The binder covers a patch of beta strands and neighbouring loops on a bacteriophage protein from Hyphomicrobiales. Aromatic and other nonpolar side chains lie across this surface, along with several serines, and one bordering loop is rich in arginine. Every structure and every effect on binding described here is computed, not measured.

The target's sequence is: MALSTFETYRQGILGLPMSSIWRGHGSAIFLELGQLHPVRRRDGSSGSLTGDYTVMLEWSWRIENRTSILGGSWSDEEGWDTLFKSLMGQTVQDISVFGRLPELSLALSGEKYVVSFMTAEGQPAWSILRRTGSDDQSPSLSVADGKIVADQ

The starting design, a helical minibinder of 65 residues, is: DKEEEYVEEMAKLLREGYTEDEILEKMKKKYPEFKESIFEKYFDNPAARLQFLRYAKNGGKRKFR

Here is the predicted structure of the unmutated complex.
């Protein structure tokens, strides 16, 4: 069997800087890793910036140091900006999965960990997208039924 | 929250089978203040689009903390 898509994406993610964190709909957060590139809007203008890889944590997450939870999706939202700023510019030391479902952990150079930690059924806990060239397609990775799944 | 109202309307239109171009036009017509940057956030950013399409297909639920 060839290397799994997760291991391929992990190798590409290692060493990349945390370049941006932003909030989507609800409590979802998007971690933009590596070099930032503008999304091209349909009218040809430049849109928001995305990294070489994007890690999405759907709605329930926490940020840890070695011994403590520093904050998470259940924390007061007015503290999120400070928490996110504390992660900027750190480089990815590892990206791994844990537990039976599995959940995702992103280890950063400042001994910080961004962790998916779902507390209810529903949408996948996390996804990884790789930025592609104009006509190249890379599958998104997520989780379903206790395993990592690839979706084109 | 006006952005939340826009998100719910766009999700509804998507479930009704309108194309993305049709959705943009309907949003601009229904909401004079609607900005195309809001549309881009949910339809043109690849990761946000993935989240949004899942949200719309599952009936517009699941804001968990």
């Amino acid at each position: 069997m060839a290397l799994s898509t997760f291991e391929t994406y992990r190798q590409g993610i290692l060493g990349l800087p945390m370049s941006s964190i932003w909030r989507g709909h609800g409590s979802a957060i998007f971690l933009e890793l590596g070099q930032l590139h503008p999304v091209r809007r349909r009218d040809g203008s430049s849109g928001s910036l995305t990294g070489d890889y994007t890690v999405m944590l759907e709605w329930s997450w926490r940020i840890e140091n070695r011994t403590s939870i520093l904050g998470g999706s259940w924390s007061d939202e007015e503290g999120w900006d400070t928490l996110f700023k504390s992660l900027m510019g750190q480089t990815v030391q590892d990206i791994s999965v844990f537990g039976r479902l599995p959940e995702l952990s992103l280890a950063l150079s400042g001994e910080k960990y961004v962790v998916s930690f779902m507390t209810a059924e529903g949408q996948p806990a996390w996804s990884i997208l790789r930025r592609t060239g104009s006509d190249d397609q890379s599958p998104s990775l997520s989780v379903a039924d206790g395993k990592i799944v690839a979706d084109q | 929250d006006k952005e939340e109202e826009y998100v719910e309307e766009m999700a509804k239109l998507l479930r009704e089978g309108y194309t993305e171009d049709e959705i943009l036009e309907k949003m601009k017509k229904k909401y004079p203040e609607f900005k195309e940057s809001i549309f881009e956030k949910y339809f043109d950013n690849p990761a946000a689009r993935l989240q949004f399409l899942r949200y719309a297909k599952n009936g517009g639920k699941r804001k968990f903390r």

Each trial makes one or more replacements in the binder and is compared with the baseline, the best design up to that point.

What does Arg62Lys do in the binder's terminal loop? Computed binding stays about level, and the baseline is unchanged. The arginine only grazes the target's Trp59 and Glu121, and the lysine makes no lasting contact. The charge is conserved, and there seems to be little interaction to lose.

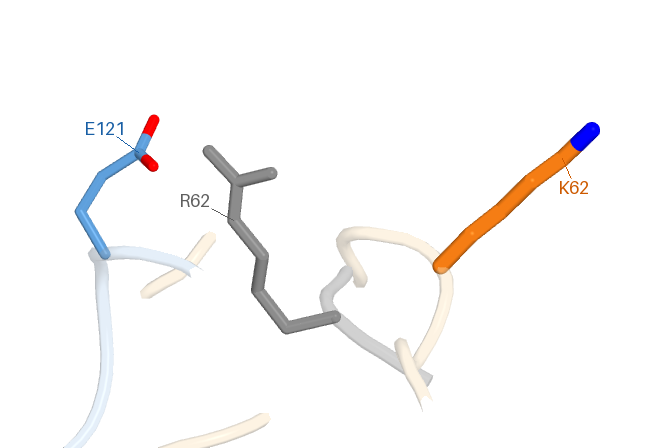
Arg62Lys near target Glu121, with the old side chain in gray, the new one in orange and target residues in blue. Throughout, dashed lines are the polar contacts of just the one model drawn; the discussion ignores those that don't recur across predictions.

How about Phe64Tyr, in the same loop? It performs much like the baseline in silico and is not kept. The phenylalanine rests against target Trp59 and hydrogen-bonds through its backbone to Ser27, whereas the tyrosine lies against Gly26. Either aromatic ring apparently finds an acceptable place.

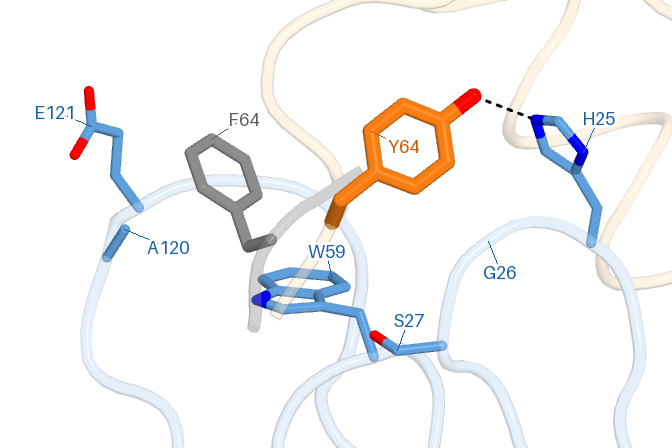
Phe64Tyr among target His25, Gly26, Ser27 and Trp59.

What happens with Ala47Phe, in the fourth helix? Computed binding goes down sharply, so the alanine stays. Its methyl group nestles against the target's Phe30, Thr54 and Leu129, and with phenylalanine the complex can no longer be modelled with confidence. The ring is probably too large for the space, although such an uncertain structure cannot show a specific clash.

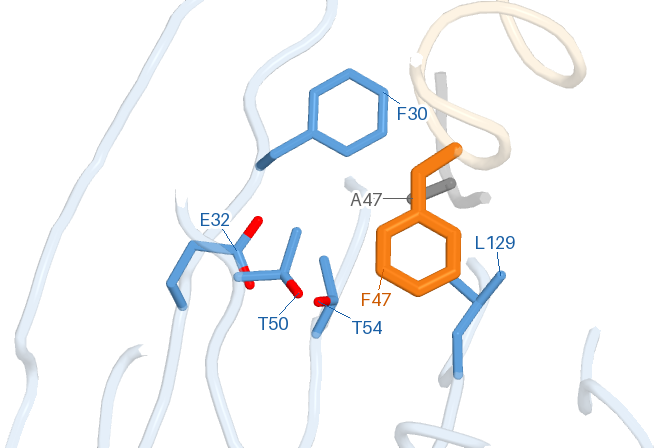
Ala47Phe with target Phe30, Thr54 and Leu129.

And Lys63Pro, back in the terminal loop? This design outperforms the baseline in silico and takes its place. The lysine only brushes target Ser27, while the proline sits against Trp59. Proline pairs well with aromatic rings and restricts the backbone, and either property could help. Elsewhere, binder Asp44 gains contact with target Arg42 as binder Asp21 loses its salt bridge to it.

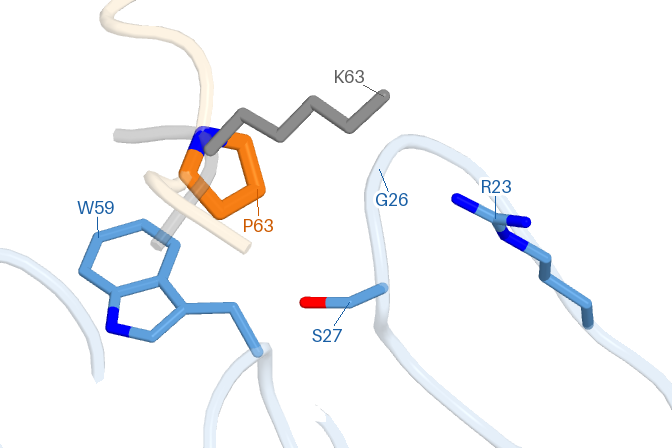
Lys63Pro beside target Ser27 and Trp59.

What follows from Asn45Asp, just before the fourth helix? It underperforms badly in silico and is dropped. The asparagine touches target Trp22 and hydrogen-bonds to target Ser48. The aspartate loses both contacts, forming a salt bridge with the target's Arg131 but also approaching its Glu32, while binder Ala47 parts from target Thr54. A new ion pair apparently cannot make up for the lost fit and the like charge nearby.

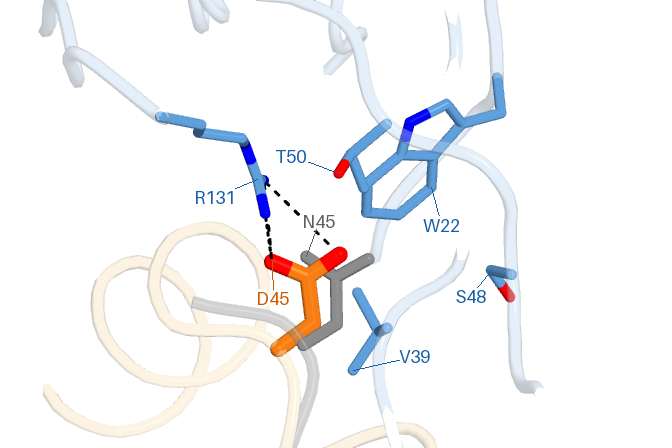
Asn45Asp with target Trp22, Ser48 and Arg131.

What do Glu8Trp, Asp44Asn and Arg65Gln do together? Computed binding hardly moves, and the baseline stands. In the first helix, the tryptophan loses the glutamate's faint touch on target His25. In the third, the asparagine gives up a salt bridge to target Arg42, whose other partner switches from binder Glu20 to Asp21. At the chain's end, the glutamine loses all the arginine's contacts, including those with target Trp74 and Glu77. The contacts do not explain why so much loss costs so little.

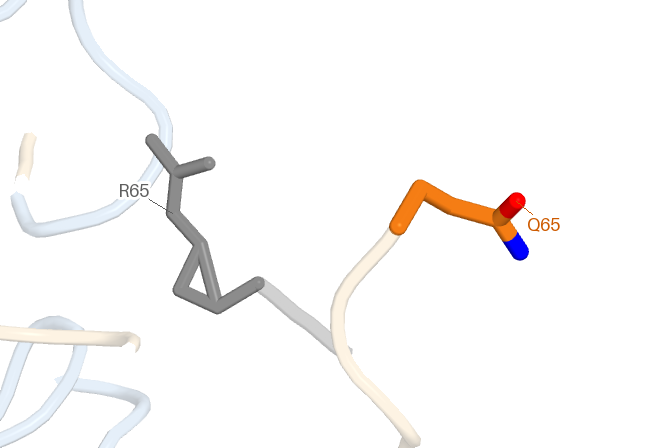
Arg65Gln, with the old binder laid onto the new pose and no target residue close enough to draw.

How does Arg54Asn, in the fourth helix, fare? Computed binding goes down, and the arginine is retained. Its long side chain runs past target Pro124 and hydrogen-bonds to Ser127 and Ser142, while the asparagine only leans on Gln123. Asparagine can also donate hydrogen bonds, but it seems too short to reach these serines.

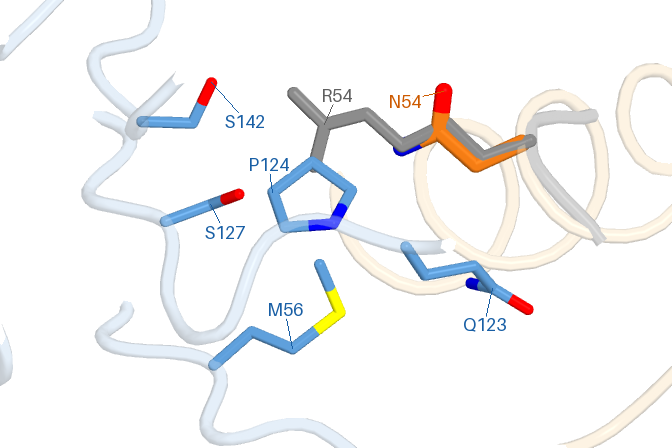
Arg54Asn with target Gln123, Pro124, Ser127 and Ser142.

What about Glu4Asn, Glu36Asp and Asn58Ser, in the first, third and fourth helices? The combination outperforms the baseline in silico, and all three are carried forward. Position 4 skims target His25 before and after, position 36 has no stable contact either way, and position 58 stays in light touch with target Gln123. Binder Phe43 gains a backbone hydrogen bond to target Arg42. These small shifts offer no clear explanation, and no single replacement can take the credit.

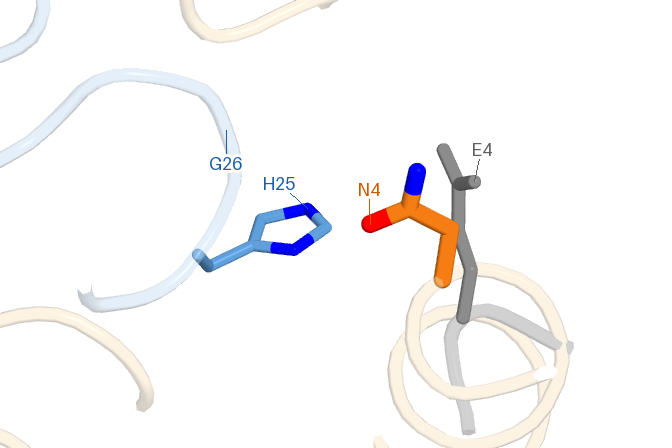
Glu4Asn near target His25 and Gly26.

Where do Phe43His, Arg54Ile and Pro63Asp lead? Together they underperform in silico and are set aside. The histidine, in the third helix, keeps the backbone bond to target Arg42. The isoleucine lies against target Gln123 and Pro124 but cannot hydrogen-bond to the serines, and the aspartate trades the proline's contact with target His25, present in this baseline, for glancing ones. The loss at position 54 echoes the asparagine result, though the blame may be shared.

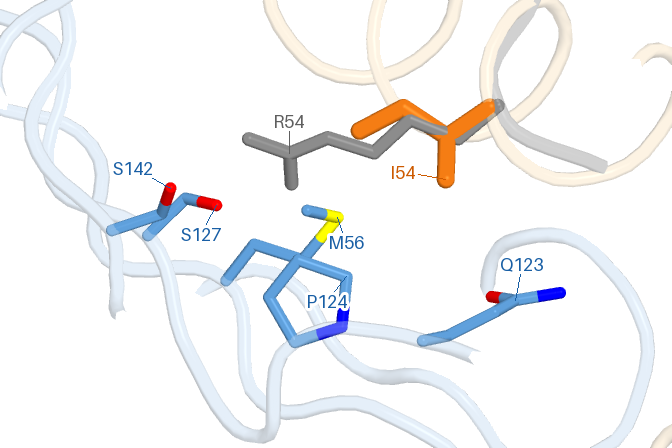
Arg54Ile with target Gln123, Pro124, Ser127 and Ser142.

What does Arg54Thr do on its own? Computed binding falls, leaving the baseline in place. The threonine scarcely reaches target Gln123 and Pro124, and the serine bonds vanish. Binder Leu50 also loses target Met56, and binder Gln51 loses its bond to the backbone of target His25. All three substitutes suggest that this position needs length as well as hydrogen-bond donors.

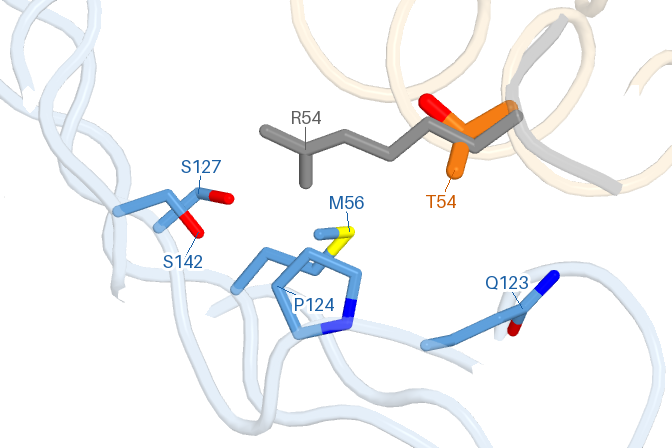
Arg54Thr with target Met56, Pro124, Ser127 and Ser142.

What comes of Ala48Val, early in the fourth helix? Computed binding drops steeply, and the valine is rejected. Both residues press against target Trp22 and Phe30, but with valine, binder Val7 leaves target His25, and binder Glu40 loses target Arg41 and a hydrogen bond to Ser48. The branched side chain may prop the helix away from the surface, disturbing distant contacts.

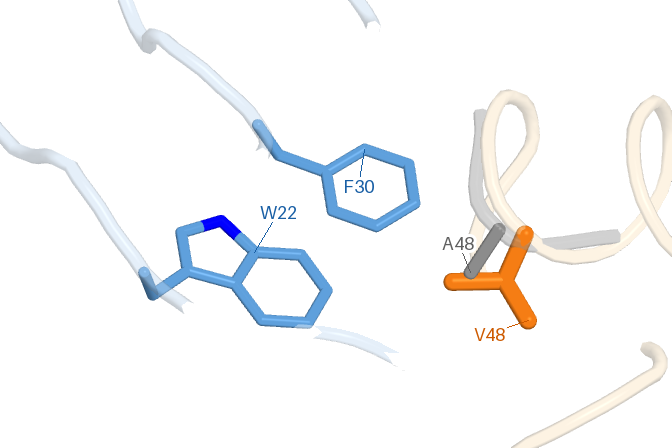
Ala48Val against target Trp22 and Phe30.

And Ala48Ile? It underperforms the baseline by a wide margin in silico and is not adopted. The isoleucine keeps both aromatic contacts and adds target Gly24, and new salt bridges appear elsewhere. However, binder Glu40 again loses a bond to target Ser48, and binder Lys41 comes off target Trp22. Extra nonpolar contact seems of little use if the bulk shifts the rest of the binder.

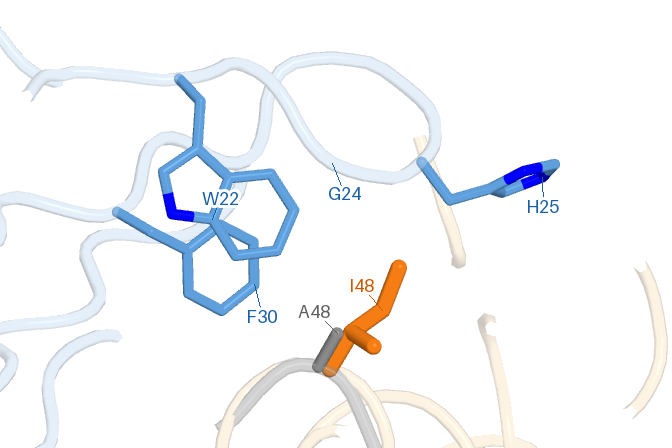
Ala48Ile with target Trp22, Gly24 and Phe30.

What, then, of Ala48Gly? Computed binding goes up greatly, making this the new baseline. Glycine hardly touches target Trp22 and Phe30, yet binder Asn4 settles against target His25, and binder Glu40 gains contact with target Val39 and a salt bridge to Arg41. Hydrogen bonds from binder Phe43 and Asn45 are lost. Glycine usually destabilizes a helix, but here removing the methyl group probably lets the binder seat better over the two rings.

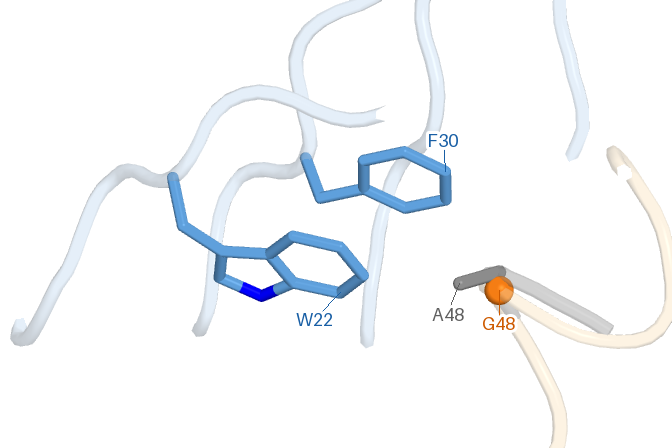
Ala48Gly facing target Trp22 and Phe30.

How do Tyr42Leu, Gly48Met and Ser58Ala fare as a set? They underperform heavily in silico, and none is kept. In the third helix, the tyrosine lies against target His25 and hydrogen-bonds to its backbone, while the leucine does neither. The methionine reaches target Gly24, the alanine loses a faint contact with target Gln123, and binder Asn4 and Val7 both leave His25. Renewed bulk at position 48 fits the earlier pattern, but its effect cannot be separated from the others.

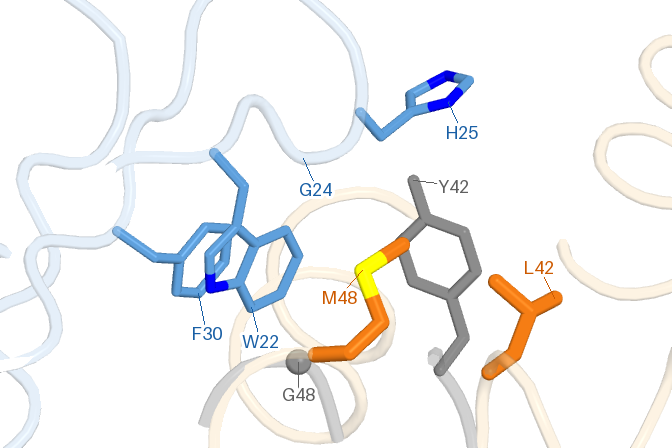
Gly48Met and Tyr42Leu with target Trp22, Gly24, His25 and Phe30.

What does Phe64Trp bring to the terminal loop? Computed binding is essentially unchanged, so the phenylalanine remains. In this baseline it only brushes target Ser27 and Trp59. The tryptophan rests on His25 and Gly26, and binder Arg65 gains a salt bridge to target Glu77. As with tyrosine, different contacts bring no clear predicted benefit.

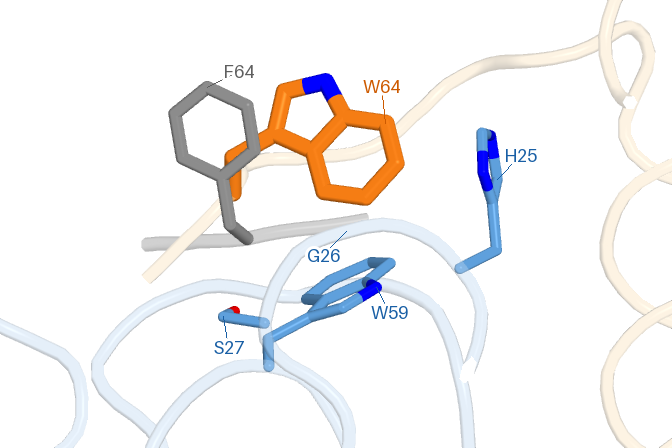
Phe64Trp among target His25, Gly26, Ser27 and Trp59.

What is the effect of Ala47Gly? It roughly ties the baseline in silico, and the alanine is kept. Snug contact with target Phe30, Thr54 and Leu129 gives way to light touches. Binder Gln51 gains a hydrogen bond to target Glu58 but loses Phe30, and binder Asn4 and Tyr42 lose interactions with target His25. Position 47 appears to tolerate shrinking without profiting from it.

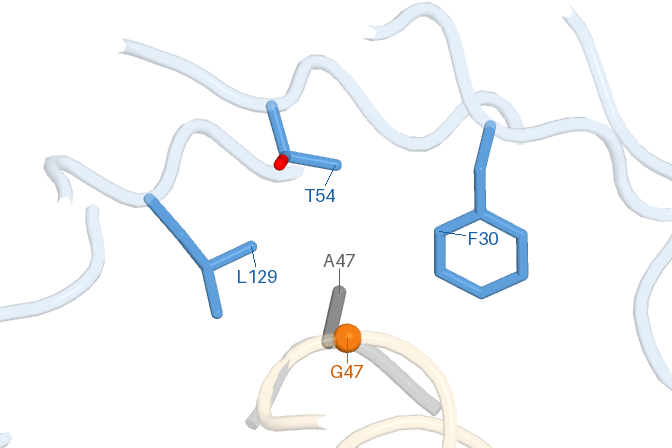
Ala47Gly with target Phe30, Thr54 and Leu129.

The best design overall carries Glu4Asn, Glu36Asp, Ala48Gly, Asn58Ser and Lys63Pro. It far outperforms the starting design in silico, and its interface is predicted with confidence.

Its sequence is: DKENEYVEEMAKLLREGYTEDEILEKMKKKYPEFKDSIFEKYFDNPAGRLQFLRYAKSGGKRPFR

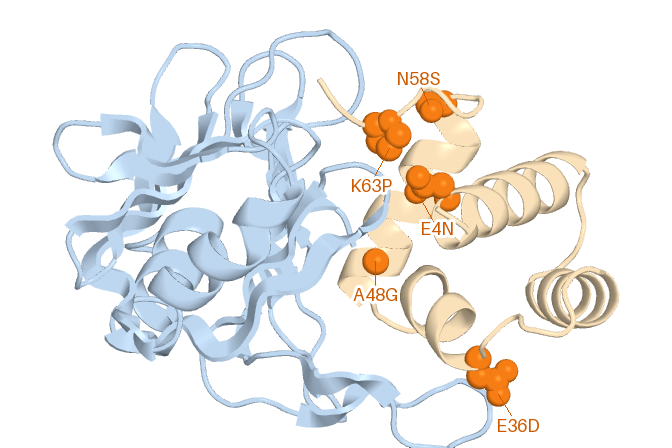
The final complex, with the target in pale blue, the binder in pale orange and side chains that differ from the start as orange spheres.

So what does this target want from a binder? The predictions favor a fourth helix with very small residues facing the strands: glycine at position 48, over target Trp22 and Phe30, and alanine or glycine at 47, beside target Leu129. They also favor a long arginine at 54 to reach target Ser127 and Ser142, neutral asparagine at 45, and proline at 63 near target Trp59 and His25.

In the final model, binder Tyr42 and Gln51 hydrogen-bond to the backbone of target His25, while acidic binder residues, including Glu40 and Asp44, pair with target Arg41 and Arg42, though none of these was tested alone. Positions 62 and 64 accept the similar side chains tried. The predictions argue against bulk at 47 or 48, a negative charge at 45 and a short side chain at 54.